Designing a minibinder against a UPF0033 domain-containing protein

A proline, set in a loop just before a helix, offers its nonpolar ring at the binding site of this UPF0033 domain-containing protein. Facing it is an 84-residue minibinder. Every structure and effect on binding described here is a computed estimate, presumably reasonable but never measured.

Target: MTETVIYDLRGLKCPLPVLKTRRRMADMKPGDELVVETSDPLAGIDIPHFCNEDGHELVAQERLDAGHRFHIRKGGITPA

Starting binder: DDDDDDDDDVEELSRLFNEGFDRILRLVASGRISIRDLRRLVRRFLRRFGRHVRSAESQWLYRFQARLFAFIIELIARARRRDD

The two are predicted to dock like this:
Amino acid sequence: MTETVIYDLRGLKCPLPVLKTRRRMADMKPGDELVVETSDPLAGIDIPHFCNEDGHELVAQERLDAGHRFHIRKGGITPA
Amino acid sequence: DDDDDDDDDVEELSRLFNEGFDRILRLVASGRISIRDLRRLVRRFLRRFGRHVRSAESQWLYRFQARLFAFIIELIARARRRDD
Repeated sequence: MTETVIYDLRGLKCPLPVLKTRRRMADMKPGDELVVETSDPLAGIDIPHFCNEDGHELVAQERLDAGHRFHIRKGGITPA
Repeated sequence: DDDDDDDDDVEELSRLFNEGFDRILRLVASGRISIRDLRRLVRRFLRRFGRHVRSAESQWLYRFQARLFAFIIELIARARRRDD
């Protein structure tokens, strides 16, 4: 069954969207995907930066009317 | 004893970051602050933020915020150099 879950983080100010995304992804397995929606303009910088630092793949990024939608694939082993 | 305690320091760091970023945006929009003064201001924010680090999660957030500020300042500096 499709396990694509939209994690609605609209209304939250940076850095809460990136922190909550990181917390959610801690329970995921490598290769799992998460869709995150945000409204804070700074999340357009935060989320890509987080993916790069923690080794996750930003599969897609979409502009919405008031924010962004991010498709993230959990990477392999994250450095401790 | 539980991970619940981490949320208090994380929420405080989040609030402090938001206030600091808001101030940086207003100063940059005014056009009156130099890159040197922006870097000094960010160092002051980061010293304050560091006093709230109490967990591995808040340590990660602190480091992330520091790198993000450095990245944003570099973007501003590059934009100003392109305006001859």

The binder's first helix lies along the target's K13, C14 and P15 loop. Its third helix also reaches P15, and spans two target helices, one bearing L19 and R23, the other I45, D46, H49 and F50. Each trial mutates the best design so far, called the working design.

Trial 1 combines E57V, W60A, R67I and L68F. Binder E57 and R67 form salt bridges with target R23 and E53, W60 rests against target R22 and F50, and L68 grazes the helix around target D46. Under these mutations, predicted affinity drops sharply. No reliable pose emerges, perhaps because two charge pairs and a large aromatic surface vanish together.

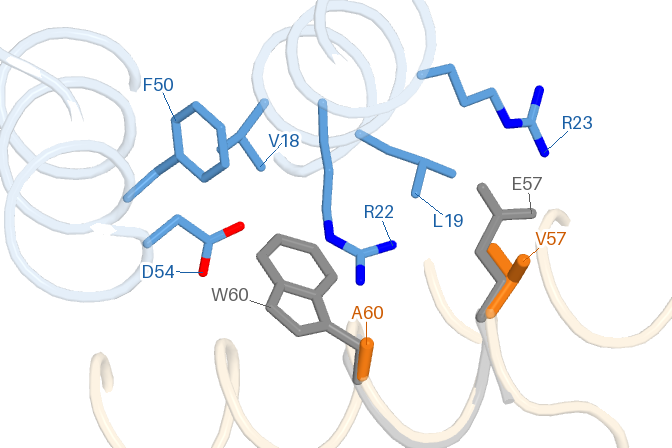
W60A and E57V are overlaid on the earlier pose near target R22, R23 and F50, with old side chains gray, new ones orange and target residues blue. These views use one predicted model apiece and draw its polar contacts as dashes; the text follows the consensus of the predictions, so the two can differ.

Trial 2 makes W60Y, F64Y and R67K. Binder F64 sits against target V18, D46, H49 and F50, between the contacts of W60 and R67. This set is predicted to fall far short of the working design. The binder cannot be placed confidently, so even conservative swaps may disrupt a fit when combined.

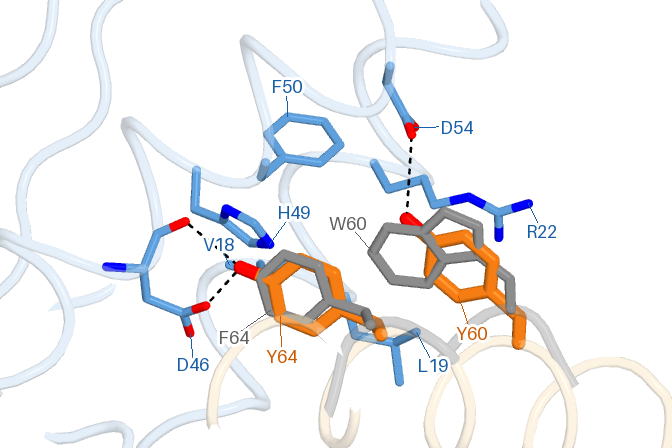
F64Y and W60Y appear with target V18, R22, D46, H49 and F50.

Trial 3 introduces D7I, S14Q and E57A. Binder D7 and E57 both pair with target R23, while S14 lies against target P15 and L16. The combination is likely a major setback. Its pose is uncertain; losing both acidic partners of R23 or crowding the proline could be responsible.

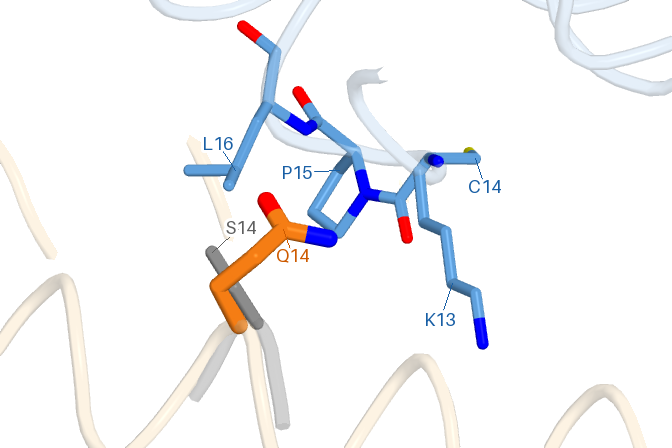
S14Q is overlaid on the earlier pose beside target P15 and L16.

Trial 4 tests F64R alone, replacing the ring beside target D46, H49 and F50. The variant is predicted to roughly preserve affinity and is not kept. The arginine forms salt bridges with target D46 and E53 and a hydrogen bond with H49, while binder F17 loses target C14 and L42. The cost of stripping water from charges may offset the new bonds.

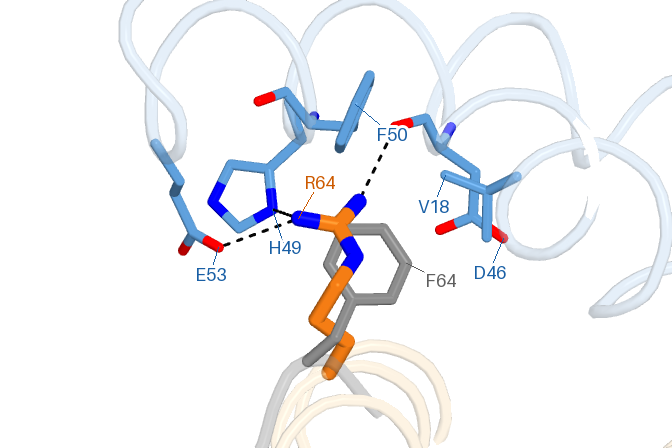
F64R is shown among target D46, H49, F50 and E53.

Trial 5 replaces the same ring through F64N. Modelled recognition of the target improves, and this becomes the working design. The asparagine only brushes the target and binder F17 loses the same contacts, but binder Q65 gains a hydrogen bond to target D46. A smaller side chain may let its neighbor approach.

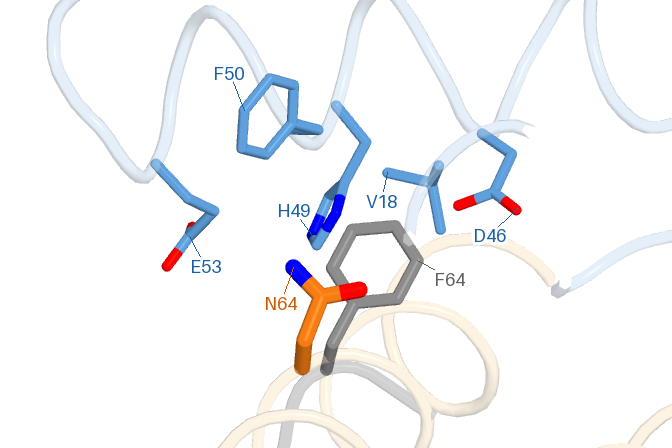
F64N is shown among target V18, D46, H49 and F50.

Trial 6 applies D7Q, W60Y and L68A. Binder D7 pairs with target R23, W60 covers target R22 and F50, and L68 now presses against target D46 and H49. Of the two, the working design is expected to bind far better. The variant has no dependable pose, possibly because two substantial contact residues shrink at once.

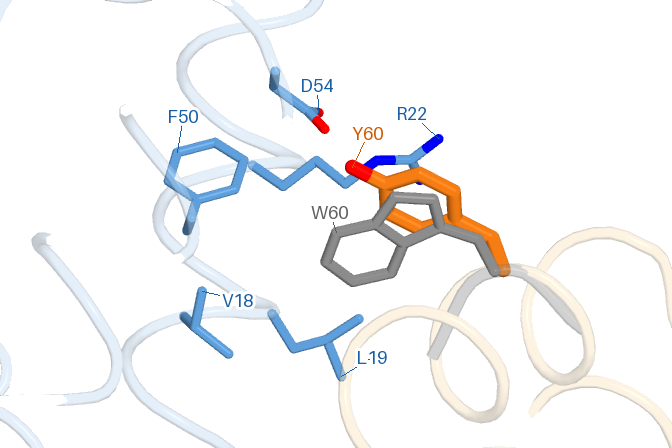
W60Y is overlaid on the earlier pose near target R22 and F50.

Trial 7 brings F17I, R67G and L75M. Binder F17 touches target P15, R67 pairs with target E53, and L75 has no consistent partner. Predicted affinity rises, and all three carry forward. Binder I17 keeps the proline contact, M75 reaches target I45, W60 adds target V18 and D54, and a backbone hydrogen bond links N64 with target H49. Better packing plausibly outweighs the lost salt bridge, though no single mutation can be credited.

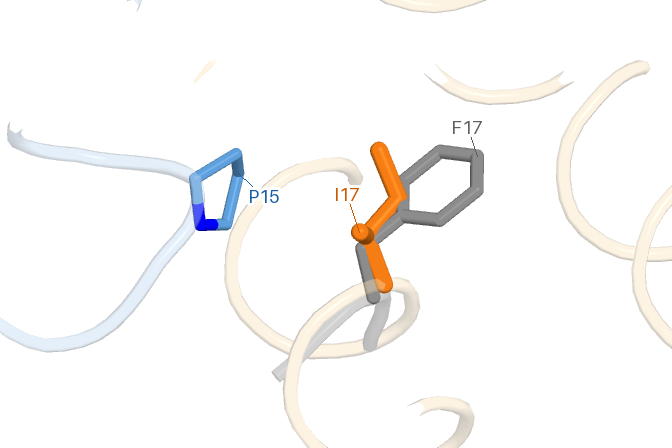
F17I is shown beside target P15.

Trial 8 makes L68F, where the leucine meets target I45, D46 and H49. The variant roughly matches the working design in the prediction, so leucine stays. The ring touches the same residues, although the backbone hydrogen bonds involving target H49 disappear. This position seems to accommodate either large hydrophobic side chain.

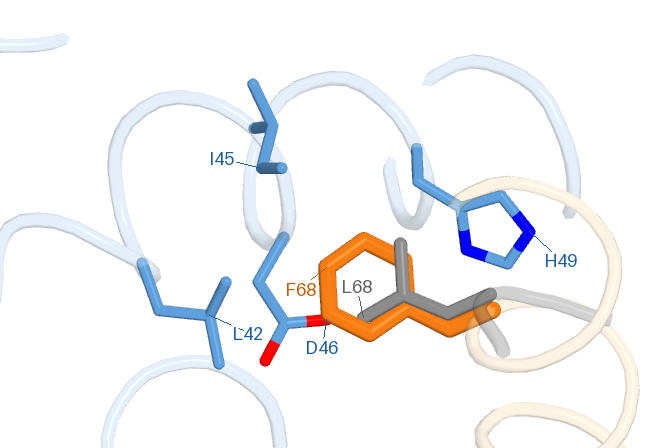
L68F is shown against target I45, D46 and H49.

Trial 9 combines D7E, E11M, S14A and F71L. Binder D7 and E11 currently lack steady contacts, S14 touches target P15, and F71 touches target I45. The set is likely an improvement and joins the working design. Binder E7 pairs with target R23, M11 covers target L16, and A14 stays on the proline, while L71 makes only glancing contact. Longer acidic reach and added nonpolar contact may both help.

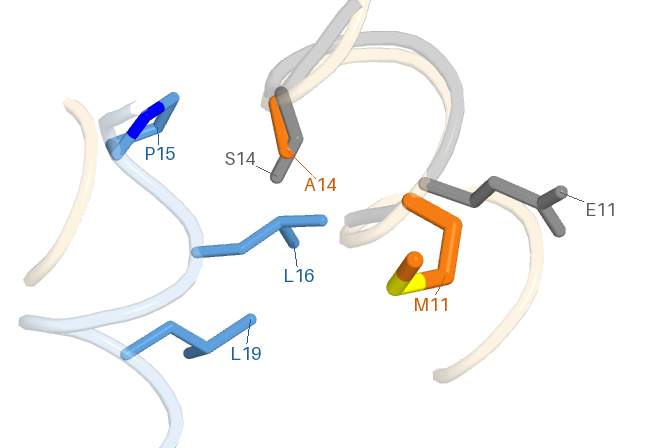
S14A and E11M appear with target P15, L16 and L19.

Trial 10 tests D8R, reversing a binder charge that has no regular target partner. The variant is computed to leave affinity about unchanged and is set aside. The arginine also finds no partner, which probably explains the result, although binder L68 loses its backbone hydrogen bond with target H49.

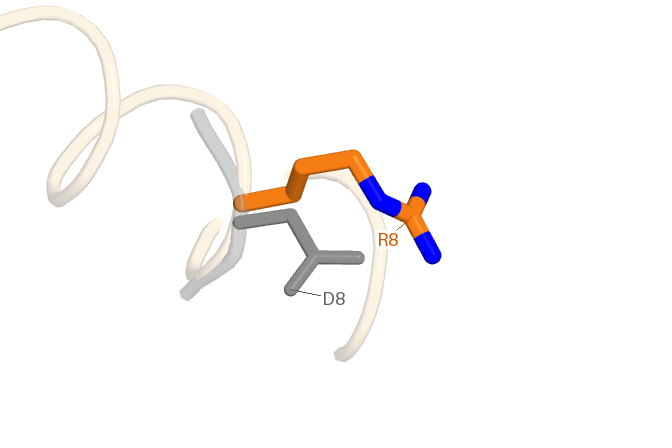
D8R is shown with no target residue near enough to draw.

Trial 11 makes A14R, F21V, L61K and L68G. Binder A14 and L61 contact target P15, F21 meets target C14 and L42, and L68 lies on target I45, D46 and H49. Predicted recognition is far poorer than in the working design. No convincing complex forms; long charged chains may suit the proline badly, and the other mutations remove hydrophobic bulk.

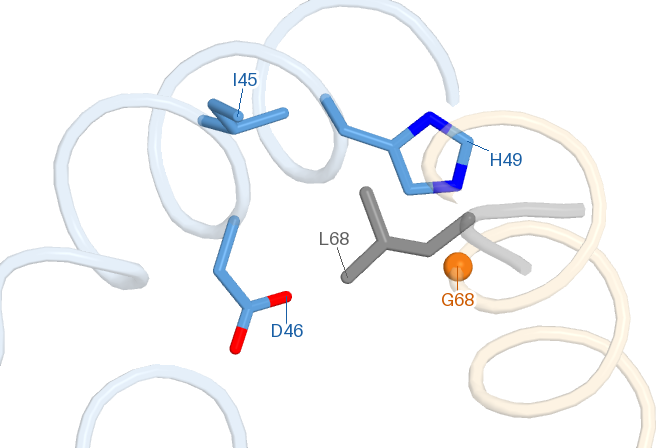
L68G is overlaid on the earlier pose near target I45, D46 and H49.

Trial 12 tries F21L, changing the ring that meets target C14 and L42. Neither design is predicted to be the better binder, so phenylalanine remains. Leucine keeps both contacts and binder L25 gains target L42, suggesting that aromaticity is dispensable here.

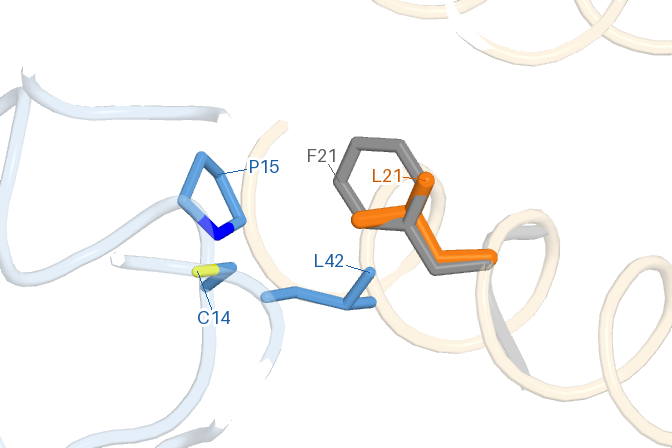
F21L is shown with target C14, P15 and L42.

Trial 13 introduces M11V, A14N, I17A and E57G. Binder M11 covers target L16, A14 and I17 touch target P15, and E57 engages target L19 and R23. Under these mutations, computed affinity falls steeply. With no trustworthy pose, thinner packing and a lost salt bridge are only candidate explanations.

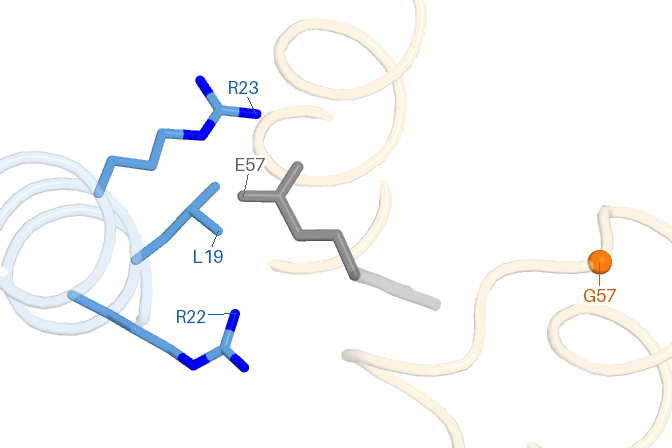
E57G is overlaid on the earlier pose near target L19, R22 and R23.

Trial 14 applies A14E, N18K, F21M and G67E. Binder A14 and F21 line the target loop, N18 touches target K13 and hydrogen-bonds to the C14 backbone, and G67 skims target H49. The set is predicted to underperform the working design badly. Its placement is unresolved, perhaps because charged chains disturb the close fit at the loop.

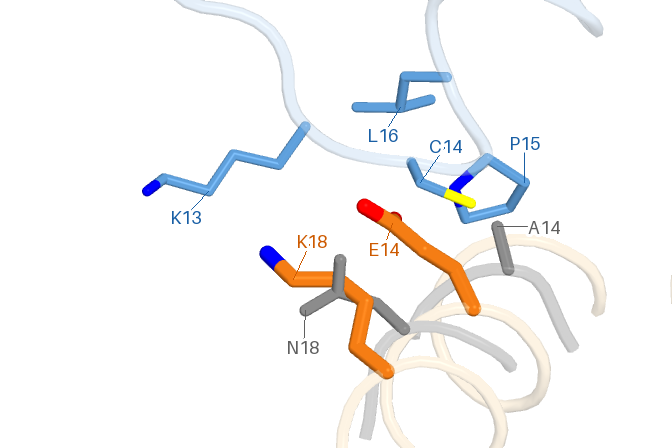
A14E and N18K appear beside target K13, C14, P15 and L16.

Trial 15 combines E7A, E57L, L68I and L71F. Both binder glutamates pair with target R23, while L68 contacts target I45 and H49 and L71 grazes them. This is likely a severe setback. The pose is again uncertain, and as in trial 3, leaving R23 without an acidic partner is a plausible cause.

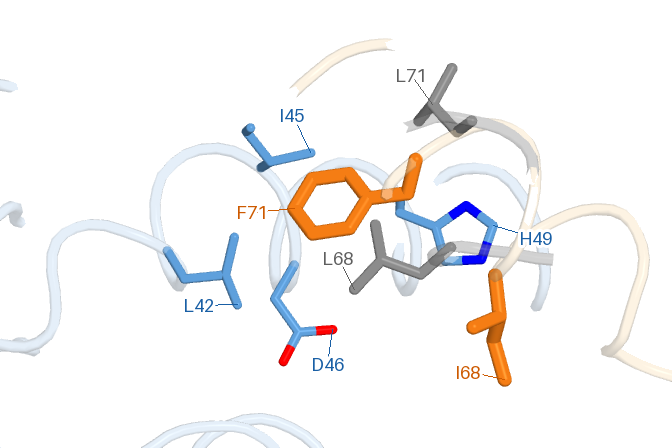
L68I and L71F are overlaid on the earlier pose near target I45, D46 and H49.

Trial 16 makes A14I, F21L and E57D. Binder A14 touches target P15, F21 meets target C14 and L42, and E57 engages target L19 and R23. The variant is predicted to lower affinity and is dropped. Binder I14 spreads across target P15, L16 and L19, while binder V10 and M11 lose their contacts there. Binder D57 pairs with target R22 and R23 but leaves L19. Since F21L alone is neutral, the bulkier isoleucine or shorter acid is probably responsible.

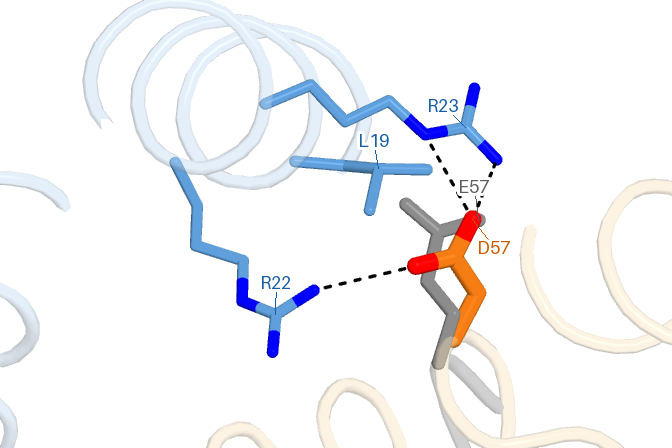
E57D is shown with target L19, R22 and R23.

The best design comes from trial 9 and is predicted to bind far better than the start. It carries D7E, E11M, S14A, F17I, F64N, R67G, F71L and L75M.

Final binder: DDDDDDEDDVMELARLINEGFDRILRLVASGRISIRDLRRLVRRFLRRFGRHVRSAESQWLYRNQAGLFALIIEMIARARRRDD

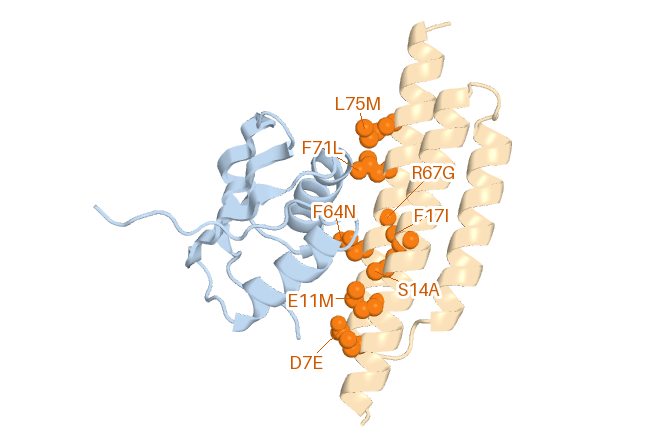
The final complex shows the target in pale blue and the binder in pale orange, with side chains that differ from the start as orange spheres.

The predictions favor a snug, largely nonpolar surround for target P15, built from binder A14, I17 and L61, with N18 bonding to the loop backbone. They also favor hydrophobic binder residues at 10, 11 and 75, leucine or phenylalanine at 21 and 68, tryptophan at 60, and glutamates at 7 and 57 facing target R23. Asparagine at binder position 64, beside the Q65 bond to target D46, is the only predicted gain isolated to one mutation.

The predictions disfavor enlarging binder position 14, placing charges against the proline, shrinking 60 or 68, and replacing E57. Each of these warnings comes from combined mutations, so its individual weight is uncertain.